The binder covers a largely hydrophobic patch on a bacterial thioredoxin-like fold domain-containing protein. A short target helix presents leucine, isoleucine and methionine side chains, while the loops beside it offer backbone groups, another methionine and two acidic residues.

Target sequence: MIIKILGAGCDKCDKSYDNAVKAAADLGIEVEIEKVEDLITMMKYGIMTTPGIVVDEKVVMVGRVPKVEEFKSMIRA

Starting design, a 92-residue minibinder: SEKEKLRRRIFFRFAFHLMRILRRLFYENNGKLSREDFREAFREAFDAAEKEFSKEDVREFRRNMSKEERKEIREAIKVLLEQLRKERARQN

Folding the sequences together gives this model.
């Protein structure tokens, strides 16, 4: 499972990353979590608002910070 | 650094404004964008960024746009235009 946090220079993006890391740690599940700061990649996913949250190539959320519990649901899904 | 983070935030917001404006103009002009439409879109996108950030910070960003940043914008425009042309073709 790969979770991509899309956006750069964004406090919400940093918080989203931290929440994803904590969610994986809380579940004891190894998840690859990447920050993606590339505009072209974001456009290819059709993301126009940051942060963008992509799980296994599917856009799950844009424009807000997922809570730790929301990331846990994404990981379990 | 905070300054690098700020520059990247300005770049991202400018780029999103630019893409939104280009999308609007594309449909208003029946799927065609003139050189003048691009100039207008860039100007409007910088103006929009100035409302979100200080004028000084945006003007500094504009003056100091790197070759890499300009290339990224050009590539983003190409991706957008391909997407828009496909959308319009499906609607016709």
């Amino acid at each position: 499972m790969i979770i991509k946090i899309l956006g750069a220079g964004c406090d919400k993006c940093d918080k989203s990353y931290d929440n994803a890391v904590k969610a994986a740690a809380d579940l004891g599940i190894e998840v690859e979590i990447e920050k993606v700061e590339d505009l072209i990649t974001m456009m290819k996913y059709g993301i126009m608002t940051t942060p963008g949250i992509v799980v296994d190539e599917k856009v799950v959320m844009v424009g807000r910070v997922p809570k730790v519990e929301e990331f846990k649901s994404m990981i379990r899904a | 650094s905070e300054k690098e983070k700020l520059r990247r935030r300005i770049f991202f917001r400018f780029a999103f404004h630019l893409m939104r404006i280009l999308r609007r103009l594309f449909y208003e002009n029946n799927g065609k964008l003139s050189r003048e439409d691009f100039r207008e879109a860039f100007r409007e996108a910088f103006d929009a960024a100035e409302k979100e950030f200080s004028k000084e910070d945006v003007r500094e960003f504009r003056r100091n746009m790197s070759k890499e940043e300009r290339k990224e914008i050009r590539e983003a425009i190409k991706v957008l235009l391909e997407q828009l042309r496909k959308e319009r073709a499906r609607q016709n």

From binder helix 1, Phe11, Phe12, Ala15 and Phe16 gather around target Leu39, and Met19 meets target Met43 and Met48. From helix 4, Ala76 also rests on target Leu39, while Val79 and Leu80 cover target Met43. All structures and binding effects here are computed, and only experiments could confirm them. Each mutant is compared with the working design, the best so far.

## Mutant 1

What happens when K5I in helix 1 joins E72K, E75N and V79M in helix 4?

Prediction: The modelled interface deteriorates sharply, and no reliable binding mode emerges. Binder Glu72 sits near target Asp38, so lysine looks suitable, but Glu72 also hydrogen-bonds to the target's Leu39 backbone, and binder Glu75 and Val79 touch target Ile40 and Met43. Disturbing these contacts may outweigh better charge matching.

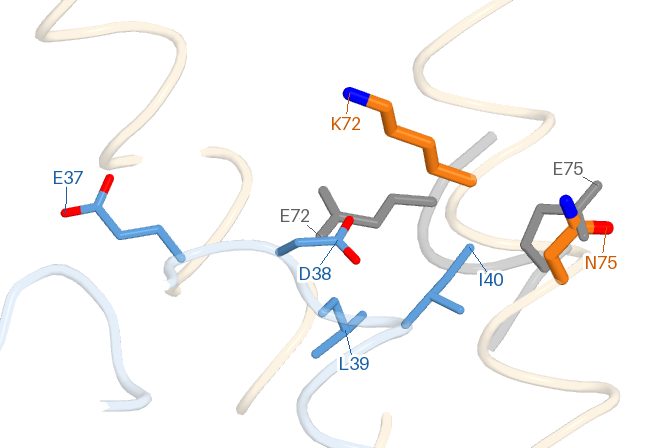
E72K and E75N near target Asp38 and Ile40, with old side chains gray, new ones orange and target residues blue. Only one of the repeated predictions is pictured each time, with dashes for its possible hydrogen bonds; a bond that most other predictions lack is treated as absent in the text.

## Mutant 2

How do two aromatic mutations, R9W and A76Y, fare?

Prediction: The pair is expected to be deleterious, leaving the binder's placement uncertain. Binder Arg9 donates a hydrogen bond to the target's Gly9 backbone that tryptophan may not reproduce, and tyrosine may crowd target Leu39 where alanine fits.

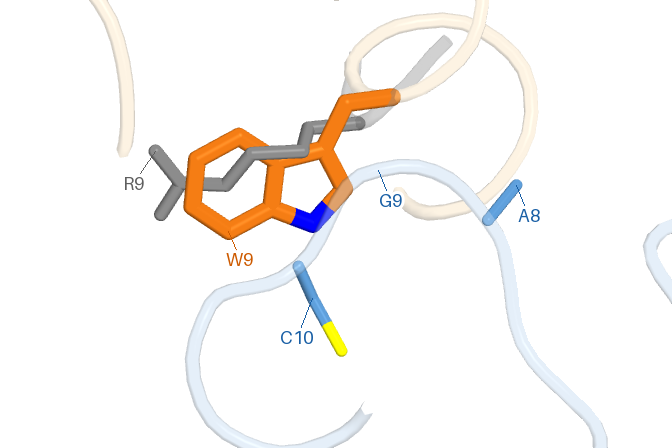
R9W beside target Ala8, Gly9 and Cys10.

## Mutant 3

What follows from K5R and F16L, both in helix 1?

Prediction: The modelled interface improves, and both mutations enter the working design. Binder Leu16 keeps the phenylalanine's contacts with target Met42 and Met48 but gives up Leu39 and Thr50. Binder Arg20 and Arg23 now reach target Met48, Arg20 bonding to its backbone, although binder Glu72 loses its hydrogen bond. Arg5 makes no lasting contact, so perhaps the smaller leucine lets the helix settle against this loop.

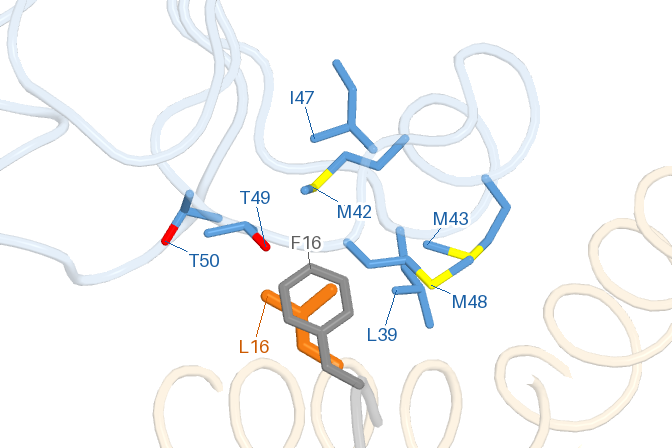
F16L among target Leu39, Met42, Met48 and Thr50.

## Mutant 4

Suppose helix 4 takes two leucines, E72L and A76L?

Prediction: This is computed to be strongly deleterious, with no dependable complex. Replacing binder Glu72 removes a like charge beside target Asp38, but leucine at binder position 76 may need more room than target Leu39 leaves.

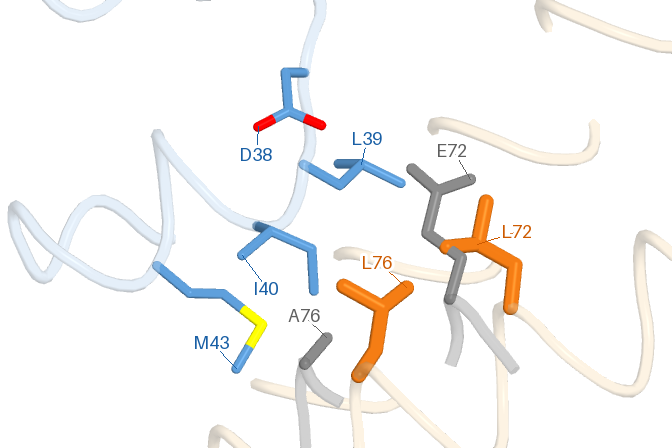
A76L and E72L near target Asp38, Leu39 and Ile40.

## Mutant 5

What do three tryptophans, L16W, E75W and A76W, do?

Prediction: The modelled interface deteriorates greatly, and the binder has no clear placement. The replaced residues lie against target Met42, Met48, Ile40 and Leu39. That surface is hydrophobic, but rigid indole rings probably fit its shape poorly.

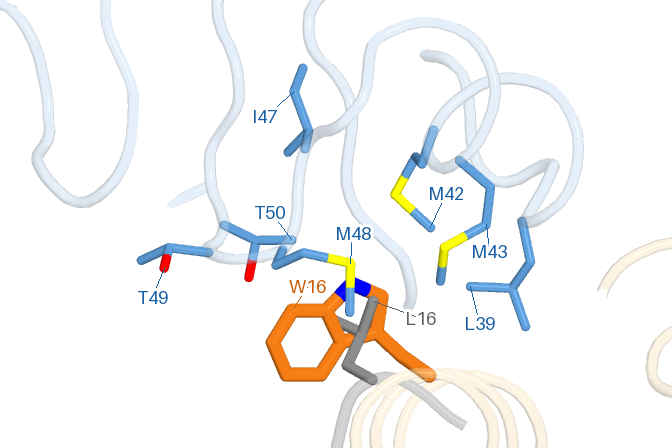
L16W facing target Met42 and Met48.

## Mutant 6

Where do A15W, M19Q and Q83F lead?

Prediction: They are predicted to be highly deleterious, despite some new contacts. Binder Trp15 adds target Met43, and binder Gln19 trades Met43 packing for a hydrogen bond to the target's Met48 backbone. However, binder Leu16 and Arg20 lose Met48, and Phe83 cannot keep the glutamine's bond to the target's Lys44 backbone. These losses seem to dominate.

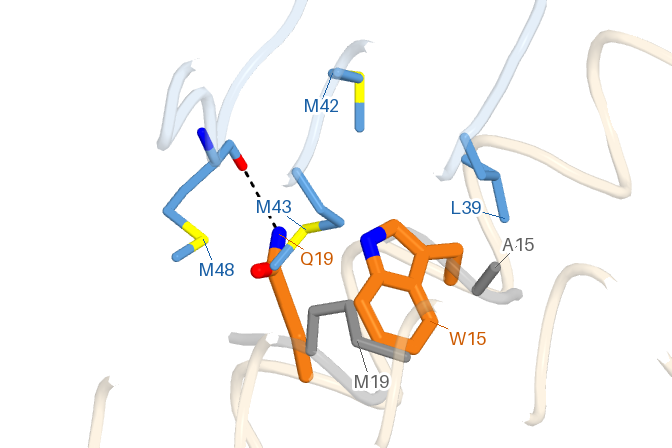
M19Q and A15W beside target Leu39, Met43 and Met48.

## Mutant 7

How does helix 1 respond to R8F, F12L, A15V and M19K?

Prediction: The modelled interface deteriorates severely, yielding no trustworthy arrangement. Phenylalanine cannot replace binder Arg8's hydrogen bond to the target's Glu37 backbone, and lysine puts a charge where binder Met19 meets two target methionines. Both other mutations alter contacts with target Leu39, so the cause remains unresolved.

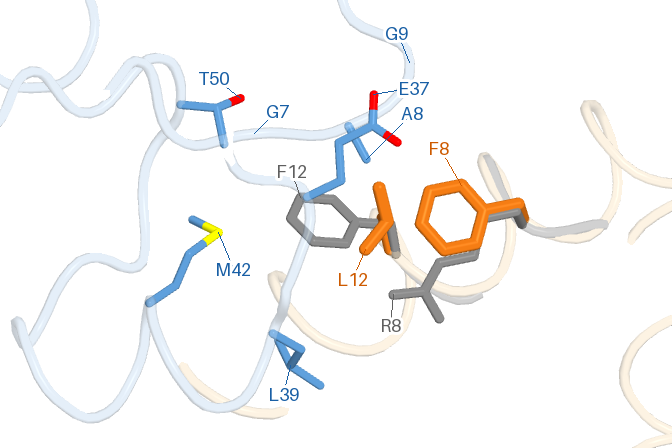
F12L and R8F laid onto the earlier design's pose, near target Glu37 and Leu39.

## Mutant 8

What is the effect of F11L, E75Q and A76G?

Prediction: A strongly deleterious effect is expected, with the docking left uncertain. Binder Phe11 and Ala76 both touch target Leu39, and binder Glu75 touches target Ile40. Smaller residues may uncover Leu39, and glycine may also loosen helix 4.

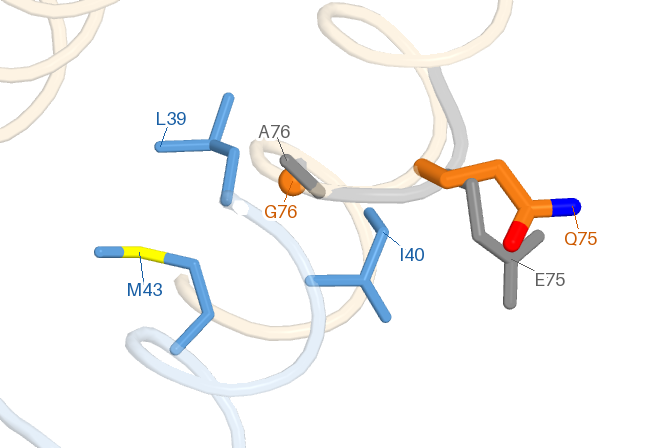
A76G and E75Q beside target Leu39 and Ile40.

## Mutant 9

What about K67R, E72I and Q83R along helix 4?

Prediction: The set is predicted to be beneficial and is carried forward. Binder Ile72 stays against target Leu39 without putting a negative charge near Asp38. Binder Arg83 retains the bond to the target's Lys44 backbone and extends over Tyr45 and Gly46, while binder Arg67 makes no stable contact. Elsewhere, binder Arg8 gains a salt bridge to target Glu37, and Phe11 leaves target Leu39. Better charge matching and wider coverage may both contribute.

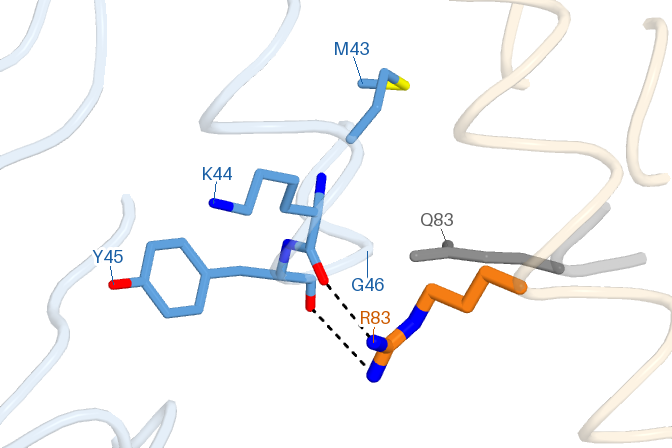
Q83R beside target Lys44, Tyr45 and Gly46.

## Mutant 10

How does the binder fare with F12L, L16I, A76E and L80S?

Prediction: Its modelled interface deteriorates sharply, with no well-defined complex. Glutamate brings charge to binder Ala76's place against target Leu39, and serine removes the bulk that binder Leu80 lays on target Met43 and Met48. Both plausibly undermine hydrophobic packing, though the helix 1 mutations may contribute.

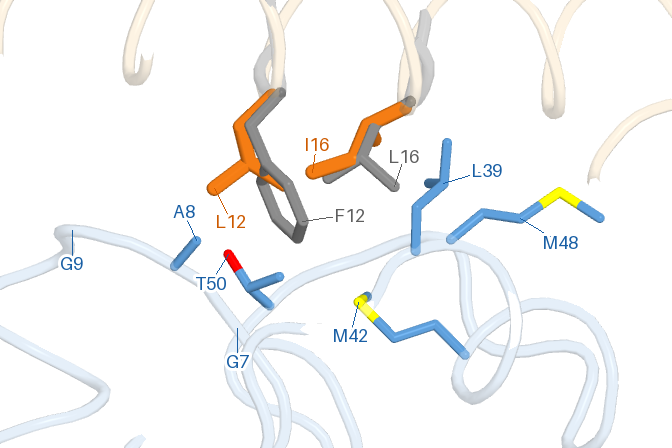
F12L and L16I laid onto the earlier design's pose, near target Leu39, Met42 and Met48.

## Mutant 11

What if three arginines change, through R8W, R9L and R83H?

Prediction: The exchange is predicted to be neutral and is not kept. Binder Trp8 touches target Ala8 instead of pairing with Glu37, Leu9 rests on target Gly9, and His83 preserves the bond to the target's Lys44 backbone. New packing may offset the losses, which include binder Phe12's contact with target Leu39.

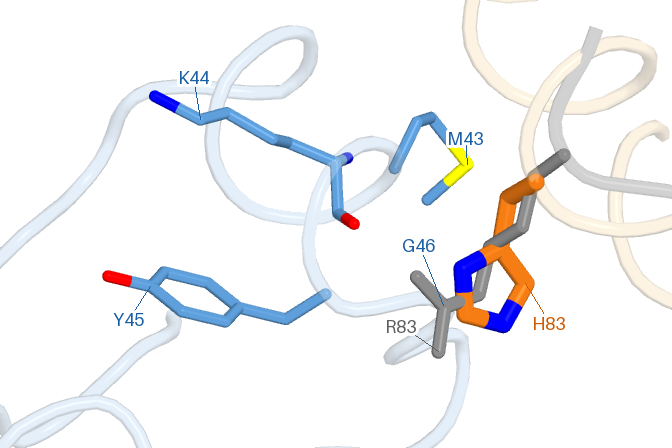
R83H beside target Lys44, Tyr45 and Gly46.

## Mutant 12

What comes of pairing R8M with F12L?

Prediction: The modelled interface deteriorates. Binder Met8 gives up the salt bridge to target Glu37 and gains nothing lasting. Where binder Phe12 spans target Gly7, Ala8, Leu39 and Met42, leucine here reaches only Ala8, so adjacent helical turns lose contacts together.

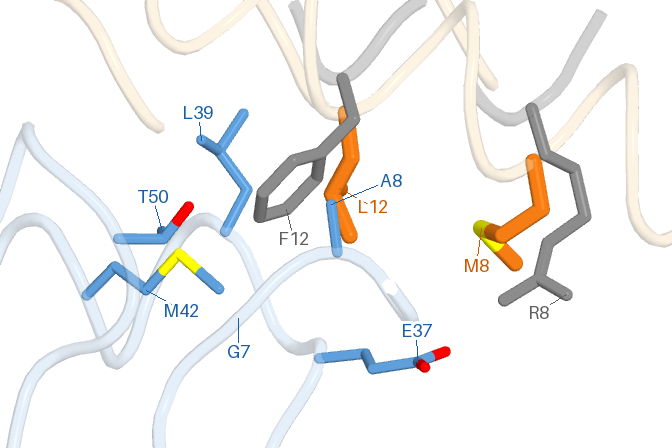
F12L and R8M near target Ala8, Glu37 and Leu39.

## Mutant 13

How do R9F and F12Y affect helix 1?

Prediction: They are computed to be deleterious. Binder Phe9 lies on target Gly9 and Leu16 regains target Met42, but Tyr12 keeps only target Ala8. Its hydroxyl may be hard to bury beside target Leu39 and Met42.

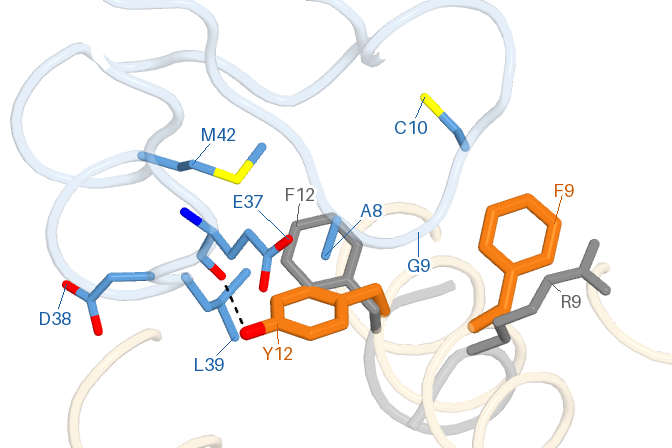
F12Y and R9F near target Ala8, Gly9 and Leu39.

## Mutant 14

Suppose F12L comes with S54D, in a loop, and V79I?

Prediction: The combination is predicted to be beneficial, and all three join the working design. Binder Leu12 now touches target Ala8, Glu37 and Leu39. Binder Arg13 gains target Ala8 and a hydrogen bond to Thr50, and Leu16 recovers target Met42. The larger Ile79 adds target Ile40 to Met43 and Lys44, while binder Asp54 has no persistent contact. Comparison with mutant 12 suggests that the effect of F12L depends on the accompanying mutations.

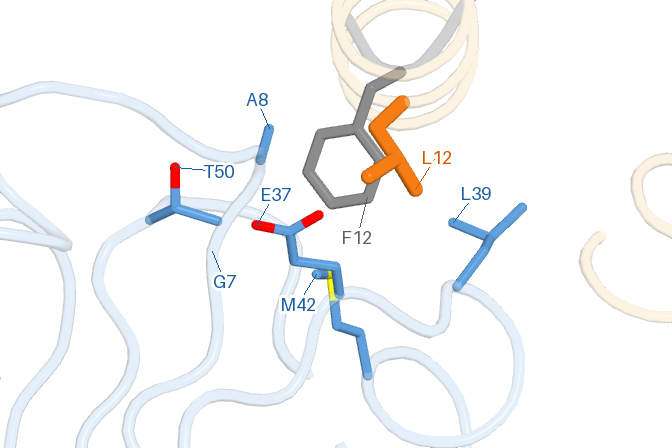
F12L beside target Ala8, Glu37 and Leu39.

## Mutant 15

What results from L16E, R23W and A76I?

Prediction: The modelled interface deteriorates greatly, and the binder cannot be placed reliably. Glutamate would put a charge where binder Leu16 meets target Met42 and Met48. The other mutations add bulk against target Met48 and Leu39, perhaps compounding the cost.

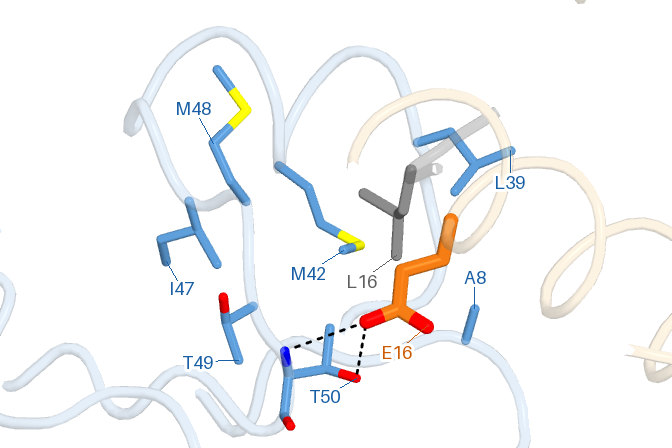
L16E facing target Met42 and Met48.

## Mutant 16

Where do L12R, R13S and L80M take the design?

Prediction: They are expected to be deleterious. Binder Arg12 bonds to the target's Ala8 backbone but abandons Glu37 and Leu39. The short Ser13 loses target Ala8 and Thr50, and Met80 loses target Met43. A new hydrogen bond apparently cannot repay those losses.

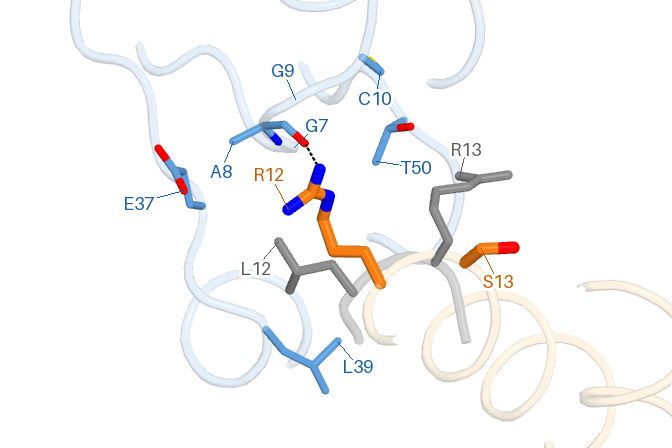
L12R and R13S near target Ala8, Leu39 and Thr50.

## Mutant 17

What happens with L16R, R23Q and I79V?

Prediction: The modelled interface deteriorates markedly. Binder Arg16 hydrogen-bonds to target Thr50 but leaves Met42, Gln23 only grazes target Met48, and Val79 no longer reaches target Ile40. Binder Leu12 and Arg13 also lose packing, suggesting a disturbance along helix 1.

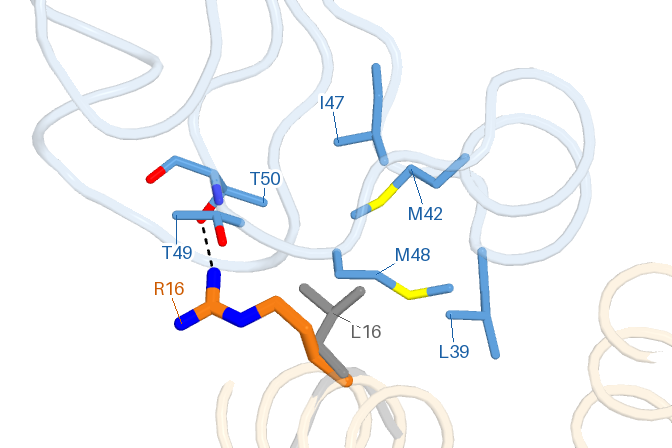
L16R among target Met42, Met48 and Thr50.

## Mutant 18

How do R9Y, L16V and A76W fare together?

Prediction: They are predicted to be strongly deleterious, giving no convincing binding mode. Binder Arg9 only brushes the target, so likelier causes are tryptophan crowding target Leu39 and valine falling short of target Met42 and Met48.

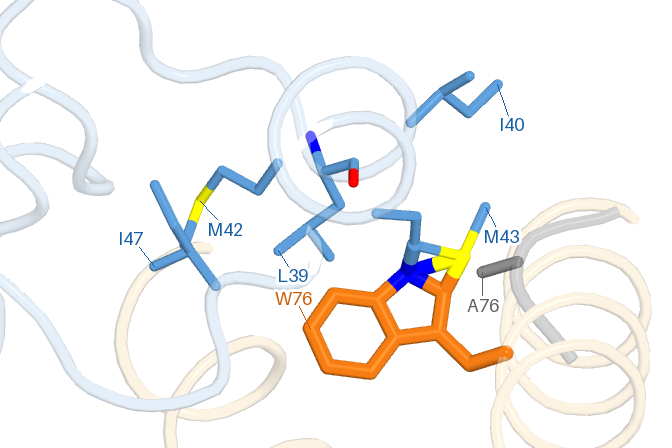
A76W beside target Leu39, Ile40 and Met43.

## Mutant 19

What follows from R13T, Y27F, F61L and I72Q?

Prediction: The modelled interface improves, and all four are kept. Binder Thr13 loses the bond to target Thr50, Gln72 only skims target Leu39 and Ile40, and neither Phe27 nor Leu61 steadily meets the target. Binder Phe11 returns to target Leu39, but Arg23 leaves target Met48 and Ile79 leaves target Ile40. The contacts do not explain this gain.

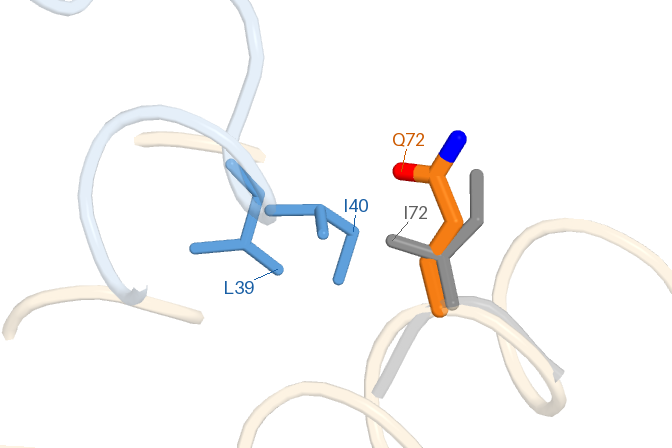
I72Q beside target Leu39 and Ile40.

## What this target asks of a binder

Mutant 19 is the best design overall, with a confidently modelled interface predicted to be far better than the start. It carries K5R, F12L, R13T, F16L, Y27F, S54D, F61L, K67R, E72Q, V79I and Q83R.

Final sequence: SEKERLRRRIFLTFALHLMRILRRLFFENNGKLSREDFREAFREAFDAAEKEFDKEDVRELRRNMSREERKQIREAIKILLERLRKERARQN

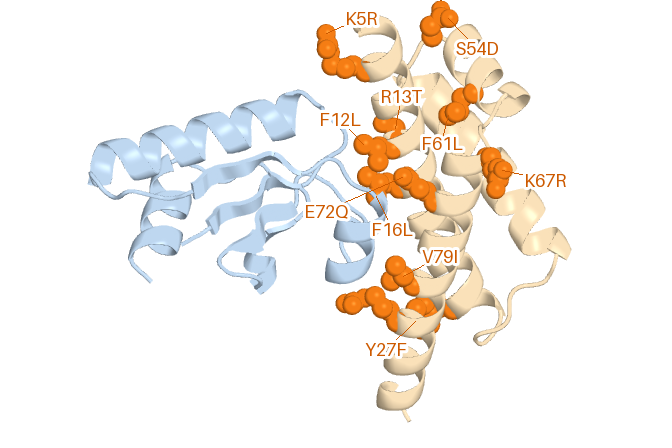
The final complex, with the target pale blue, the binder pale orange and side chains that differ from the start as orange spheres.

The predictions favor close hydrophobic packing around target Leu39, Met42, Met43 and Met48. The binder supplies it through Phe11, medium-sized Leu12, Leu16, Met19, Ile79 and Leu80, and small Ala15 and Ala76. At the rim, they favor hydrogen-bond donors that reach the target's backbone: binder Arg8, Arg9, Arg20 and Arg83 meet target Glu37, Gly9, Met48 and Lys44, respectively. The rim allows some variety, since one joint replacement at binder positions 8, 9 and 83 is predicted to be neutral.

The predictions disfavor charged or polar side chains and added bulk in the hydrophobic center. Every mutant that replaces binder Ala76, with something larger or smaller, lacks a reliable binding mode. Because all the mutations come in groups, these preferences remain inferences from combinations.